Recognition of a Holdemania HNH endonuclease by a helical minibinder

The binder covers a surface of an HNH endonuclease from Holdemania where a cysteine-containing loop lies beside a helix bearing aromatic and charged side chains.

Target sequence: MNNMICRKLRSRKGKKYFYCAKQRIEIPLEEAETVCAGCPLREYRQQNPLRKTPSSARAKAVSISPKVKKVVYGRDHGTCIFCGAPGLPEMHVVPRSKGGLGVANNIVCACRECHRRADQTSDRADMIRFAISYLKFYDPDWTEESVIYRKGETPCQSKNLSALKLI

Starting binder, 79 residues: NEEEELVEELAEELKEIIREAAEEVREGANGLEVFERALAELRARSRGVPEDVLRRVYRSPDIREEKKELFNAFRQNRQ

Structure prediction before any mutation:
């Protein structure tokens, strides 16, 4: 589990936090995994190379690239759009099962609890409606169709990346 | 500390924007229109603030509470 802790964190003996010089913040020990998972400056030890398995064009299109994660993390200020706790840029608004693309206009930061609530509880409808309203601010022409994979089309993963960076 | 004062001042201003949005939604205003205006105000007030400073502001407990209140207001005001 803790293999995801960034090499750039500085621990101090007797302190209840890590210090991150890159983001210039103190990170409580219990939040480090969440905060660092979405950090664009995060560095890990390289894992041993694994044999790559083929993946479909659809599987690649619905996956969230590190570049998209960085943009979403910055857009959402590293916090859950629903509750303000530290959040991960990993929640598809249109789900992968419906072909929801891994583009910034379909991804929001959510904490693990809110992500689970949106996936597994009766709160889903309200949470998705809220997230769509949030995404429409950044892309007024947003439609569900605009973020769904279509065979033979190039995903528009960079369509709004520059606009999102303006925040 | 000048940076710390900036963070505190900005947190108070952003908190007020979010609080006012939640109140408007609770009073029956259209949630999408309120949300659009609130986000525009937040973006305008945040212009020119370094990302790391802005992230510190958004992680303040007071901002967290107001974001929770906004989401709750939006959920209760189903349109």
């Amino acid at each position: 589990m803790n293999n995801m802790i960034c090499r750039k964190l500085r621990s101090r003996k007797g302190k209840k936090y890590f210090y991150c010089a890159k983001q210039r913040i103190e990170i409580p020990l219990e939040e480090a995994e969440t905060v660092c998972a979405g950090c664009p400056l995060r560095e890990y030890r390289q894992q041993n190379p694994l044999r790559k398995t083929p993946s479909s064009a659809r599987a690649k299109a619905v996956s969230i690239s590190p570049k998209v994660k960085k943009v979403v993390y910055g857009r959402d200020h590293g916090t859950c759009i629903f509750c303000g706790a530290p959040g991960l840029p990993e929640m598809h608004v249109v789900p992968r099962s419906k072909g929801g693309l891994g583009v910034a206009n379909n991804i929001v930061c959510a904490c693990r609890e809110c992500h689970r609530r949106a996936d597994q509880t009766s709160d889903r409808a309200d949470m998705i409606r809220f997230a769509i309203s949030y995404l429409k601010f950044y892309d007024p022409d947003w439609t569900e169709e605009s973020v769904i994979y279509r065979k033979g089309e190039t995903p528009c993963q960079s369509k709004n990346l520059s606009a999102l960076k303006l925040i | 500390n000048e940076e710390e004062e900036l963070v505190e001042e900005l947190a108070e201003e952003l908190k007020e924007i979010i609080r006012e949005a939640a109140e408007e939604v609770r009073e029956g205003a259209n949630g999408l229109e309120v949300f659009e205006r609130a986000l525009a105000e937040l973006r305008a007030r945040s212009r020119g603030v370094p990302e790391d400073v802005l992230r510190r502001v958004y992680r303040s407990p007071d901002i967290r509470e107001e974001k929770k209140e906004l989401f709750n207001a939006f959920r209760q005001n189903r349109q």

The target loop runs from H77 to P86, and the helix presents D123, D126, M127, F130, Y134 and F137. Binder helices 2, 3 and 4 make most of the contacts. All structures here are computed, as is every verdict on whether a mutation strengthens, weakens or maintains binding; nothing is measured. Each variant is compared with the parent sequence, the best design up to that point.

1. E27Q with R59N is predicted to destabilize the complex greatly. In binder helix 3, R59 hydrogen-bonds to target Y73, whereas the shorter asparagine bonds to the backbone of target H77. Packing against target S133 and I81 is lost elsewhere. Binder position 27, in helix 1, has no lasting contact in either form, so suspicion falls on R59N, although the mutations are not tested separately.

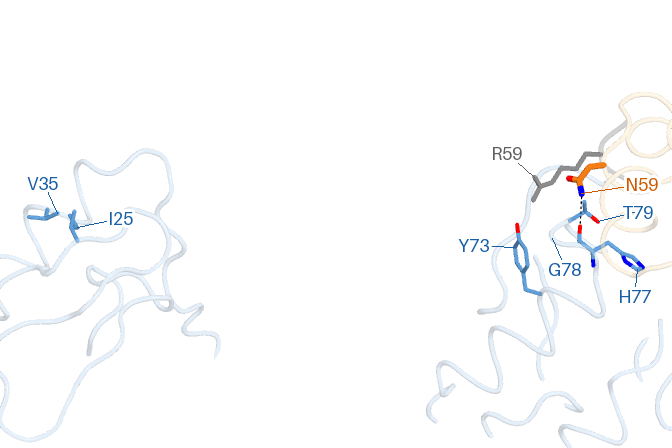
R59N near target Y73 and H77, with the old side chain gray, the new one orange and target residues blue. Throughout, dashed lines are the polar contacts of just the one model drawn; the description keeps to bonds found in a majority of the models.

2. Combining K67I and N77D is expected to hurt badly. From binder helix 4, K67 hydrogen-bonds to target T79 and the backbone of C80 while resting against I81 and G84. Binder N77, in the terminal loop, only grazes target R129. The variant cannot be placed reliably, plausibly because an isoleucine side chain offers no hydrogen-bond donor.

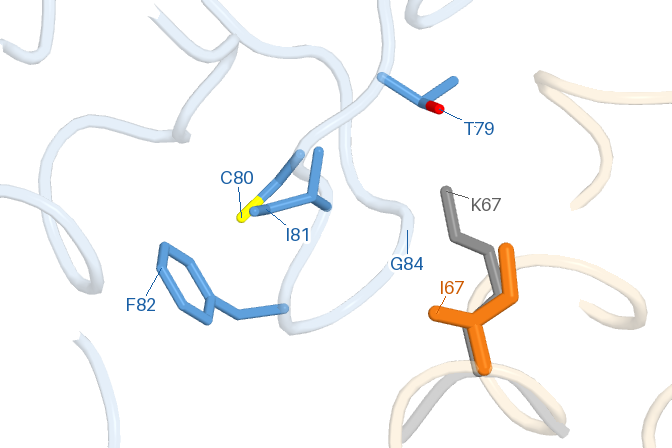
K67I, laid onto the parent's pose, beside target T79, C80, I81 and G84.

3. E36A is predicted to stabilize the complex, and it enters the parent sequence. Both glutamate and alanine at this helix 2 position merely brush target F137, while binder R78 gains packing against target R129. The contacts do not clearly explain the gain. Alanine may favor the helix, or spare it a charge beside an aromatic surface.

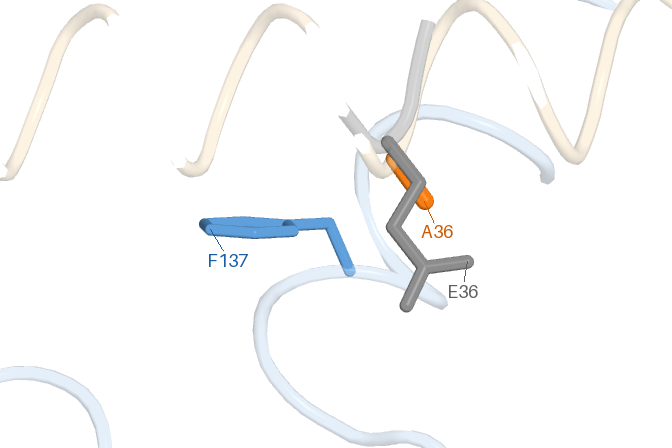
E36A beside target F137.

4. With L39F and F71W, the modelled complex is much less stable. Phenylalanine at position 39, in binder helix 2, keeps leucine's contacts with target Y134 and F137. In binder helix 4, F71 nestles among target F82, M127 and F130, but tryptophan retains only F130. Binder A40 also loses target F137, and binder K67 loses T79 and I81, suggesting that the added bulk unseats neighboring residues.

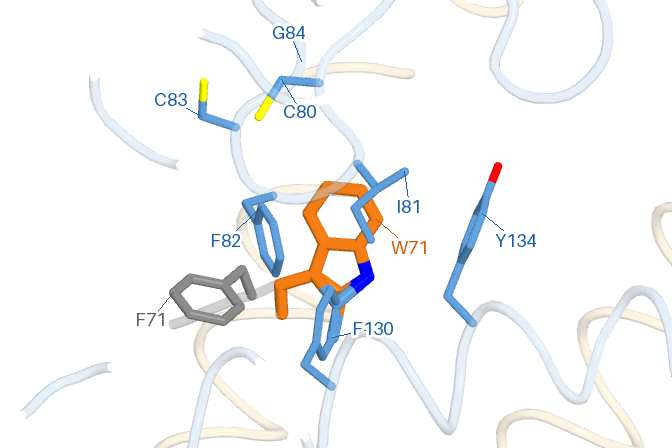
F71W with target F130, Y134 and the loop from C80 to G84.

5. The pair A40G and F71V is expected to hurt severely. In the parent sequence, A40 of helix 2 lies against target F137, and F71 bridges the target's loop and helix. No dependable arrangement emerges for the variant. Both mutations remove nonpolar surface, and both residues are poorer helix formers than those they replace, so either could be responsible.

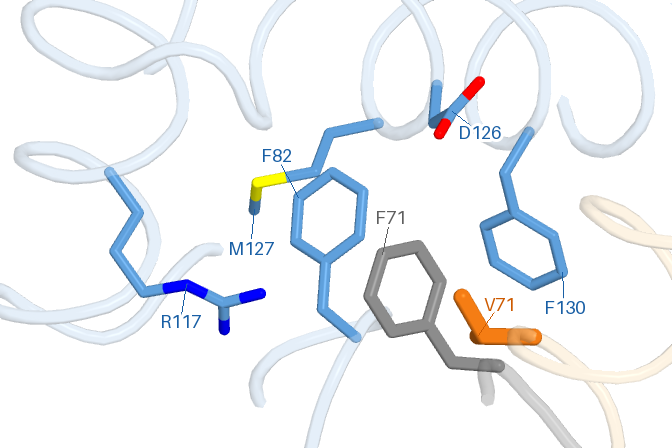
F71V among target F82, M127 and F130.

6. A40P alone brings a large predicted destabilization. The binder's alanine touches target F137, but with proline the binding geometry becomes uncertain. Proline lacks the amide hydrogen that a helix needs, so it probably distorts helix 2 where it meets the target.

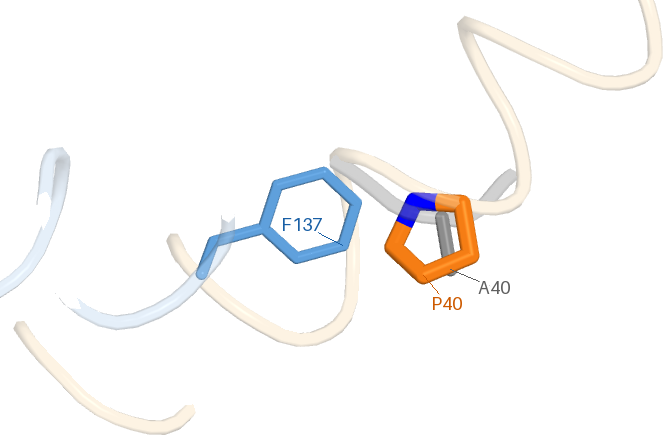
A40P, superimposed on the parent's pose, next to target F137.

7. R78K leaves predicted binding about the same and is not retained. In the binder's terminal loop, lysine preserves the salt bridge to target D126 and, like arginine, sits near the positive charge of target R129. Packing against R129 disappears, while binder R59 picks up target P86. Either cation seems adequate here.

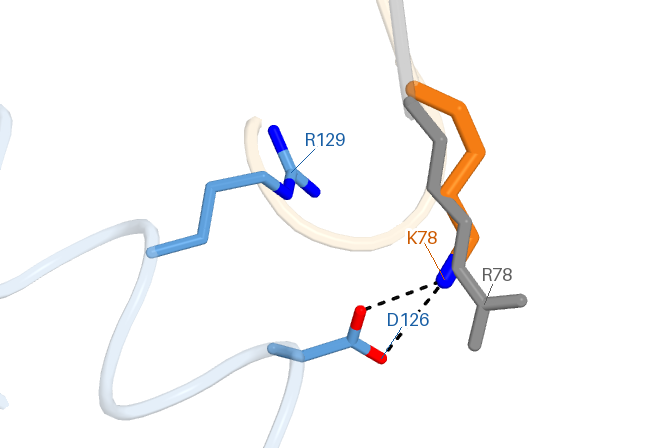
R78K with target D126 and R129.

8. Together, Y58Q and K68N are expected to hurt considerably. Y58 of binder helix 3 leans on target H77, and K68 of helix 4 lies against target C83. The variant has no trustworthy docked structure. Losing an aromatic face and a long aliphatic chain may loosen the hold on the target loop, though the share of each is unknown.

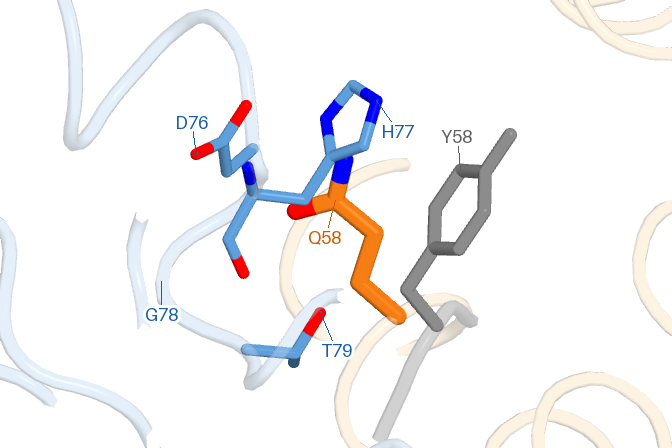
Y58Q, overlaid on the parent's pose, near target D76, H77, G78 and T79.

9. The variant carrying A40F and R59V is predicted to destabilize the complex sharply. Despite its size, phenylalanine fails to keep alanine's contact with target F137. Binder R59 hydrogen-bonds to target Y73 and the backbone of G78, whereas valine keeps only the packing against T79. Binder K67 also loses its bond to T79, and binder R78 its packing on R129. A new hydrogen bond from binder E51 to target H77 apparently cannot compensate.

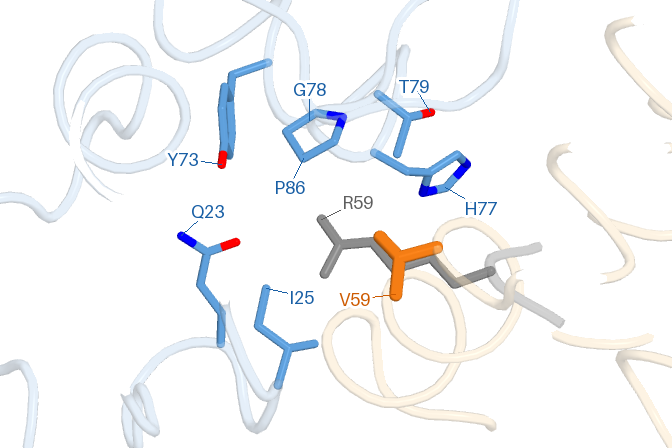
R59V amid target Y73, H77, G78 and T79.

10. L39G plus F71M is expected to hurt greatly. The original binder residues together cover target F82, M127, F130, Y134 and F137, and the variant's position on the target is unresolved. Glycine removes a side chain altogether and methionine replaces a rigid ring with a flexible chain, so both may erode the hydrophobic center of the interface.

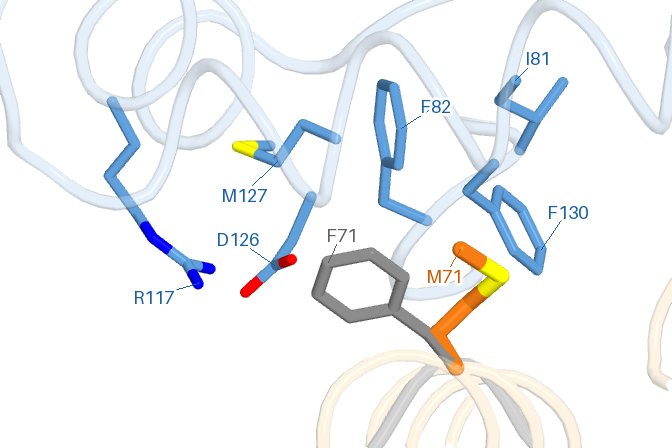
F71M, placed on the parent's pose, facing target F82, M127 and F130.

11. For R64W with F74Y, the prediction is a strongly destabilized complex. Both sit in binder helix 4, R64 against target G84 and A85, and F74 against target R129, F130 and S133, with a backbone hydrogen bond to R129. The new contacts cannot be assigned with confidence. The indole may crowd the loop, or the tyrosine hydroxyl may be costly to bury.

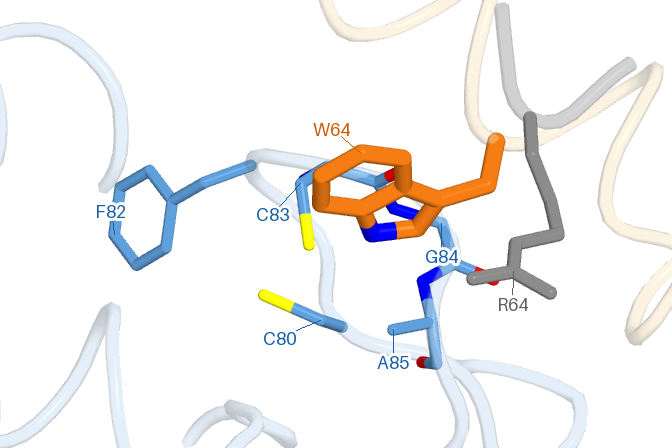
R64W, laid onto the parent's pose, near target C83, G84 and A85.

12. On its own, K67S is expected to hurt severely. Serine scarcely reaches target F82, C83 and G84, and lysine's hydrogen bonds to target T79 and the C80 backbone vanish. This variant isolates binder position 67. Consistent with the isoleucine variant, it suggests that the loop needs a donor on a long side chain: serine can donate but lacks the reach.

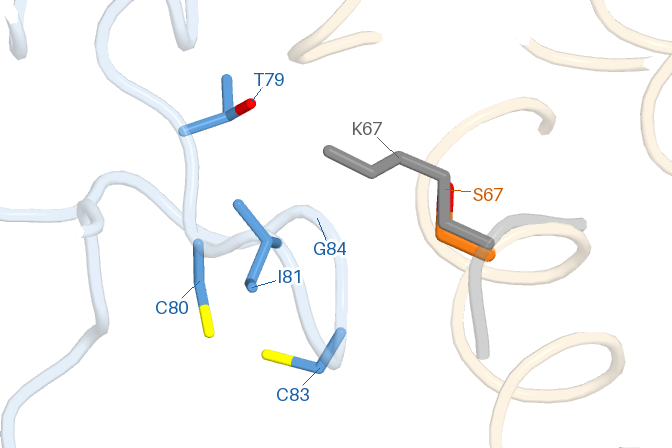
K67S beside target T79, C80, C83 and G84.

13. R64M is predicted to be roughly neutral, so the parent sequence stands. Methionine lies against target G84 and A85 just as arginine does, and binder R59 gains contact with target P86. A flexible, unbranched chain appears to matter more here than charge.

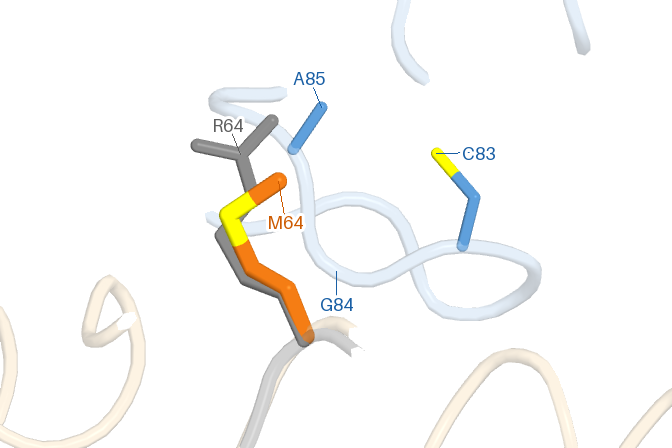
R64M against target C83, G84 and A85.

14. G31A with R75M is expected to help, and both mutations are carried forward. In binder helix 4, R75 forms a salt bridge with target D123 and touches D126, but lies near the like charge of target R117. Methionine packs against D123, D126 and M127. Relief of repulsion and added nonpolar contact may outweigh the lost bridge and the packing lost elsewhere on target S133, T79 and I81. Binder position 31 makes no persistent contact either way, but alanine could steady helix 2, so neither mutation earns sole credit.

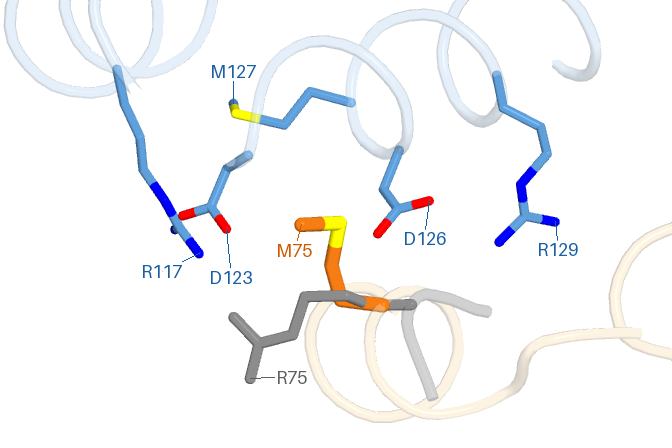
R75M among target R117, D123, D126 and M127.

15. A40K and F71H together are predicted to destabilize the complex heavily. The parent's residues meet target F137 and the cluster of F82, M127 and F130, respectively. No reliable binding mode is found for the variant, possibly because both mutations bring polar groups onto nonpolar surface.

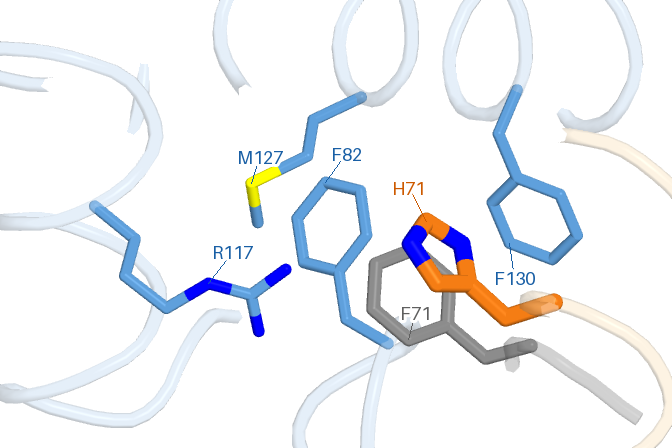
F71H near target F82, M127 and F130.

The best design is variant 14, which carries G31A, E36A and R75M. Its interface is modelled with confidence, and its predicted binding is far better than that of the starting design.

Final sequence: NEEEELVEELAEELKEIIREAAEEVREGANALEVFARALAELRARSRGVPEDVLRRVYRSPDIREEKKELFNAFMQNRQ

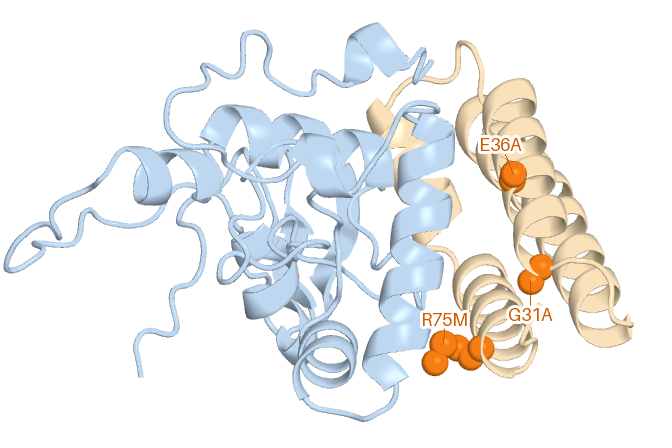
The whole final complex, with the target pale blue, the binder pale orange and the side chains from G31A, E36A and R75M as orange spheres.

The predictions favor a binder that covers the target's aromatic surface with closely fitting nonpolar side chains: F35, L39 and a small A40 along target F130, Y134 and F137, with F71 among target F82, M127 and F130, and F74 alongside. At the target loop they favor long hydrogen-bond donors, most clearly binder K67 and probably R59, with binder Y58 against target H77. Much of this evidence comes from paired mutations, so individual contributions remain uncertain.

The predictions also favor alanine at binder position 36, and methionine at 75 together with alanine at 31. They tolerate methionine at 64 and lysine at 78. They disfavor proline at 40 and a short side chain at 67 and, less certainly, any change in the size or polarity of the binder's A40 and F71.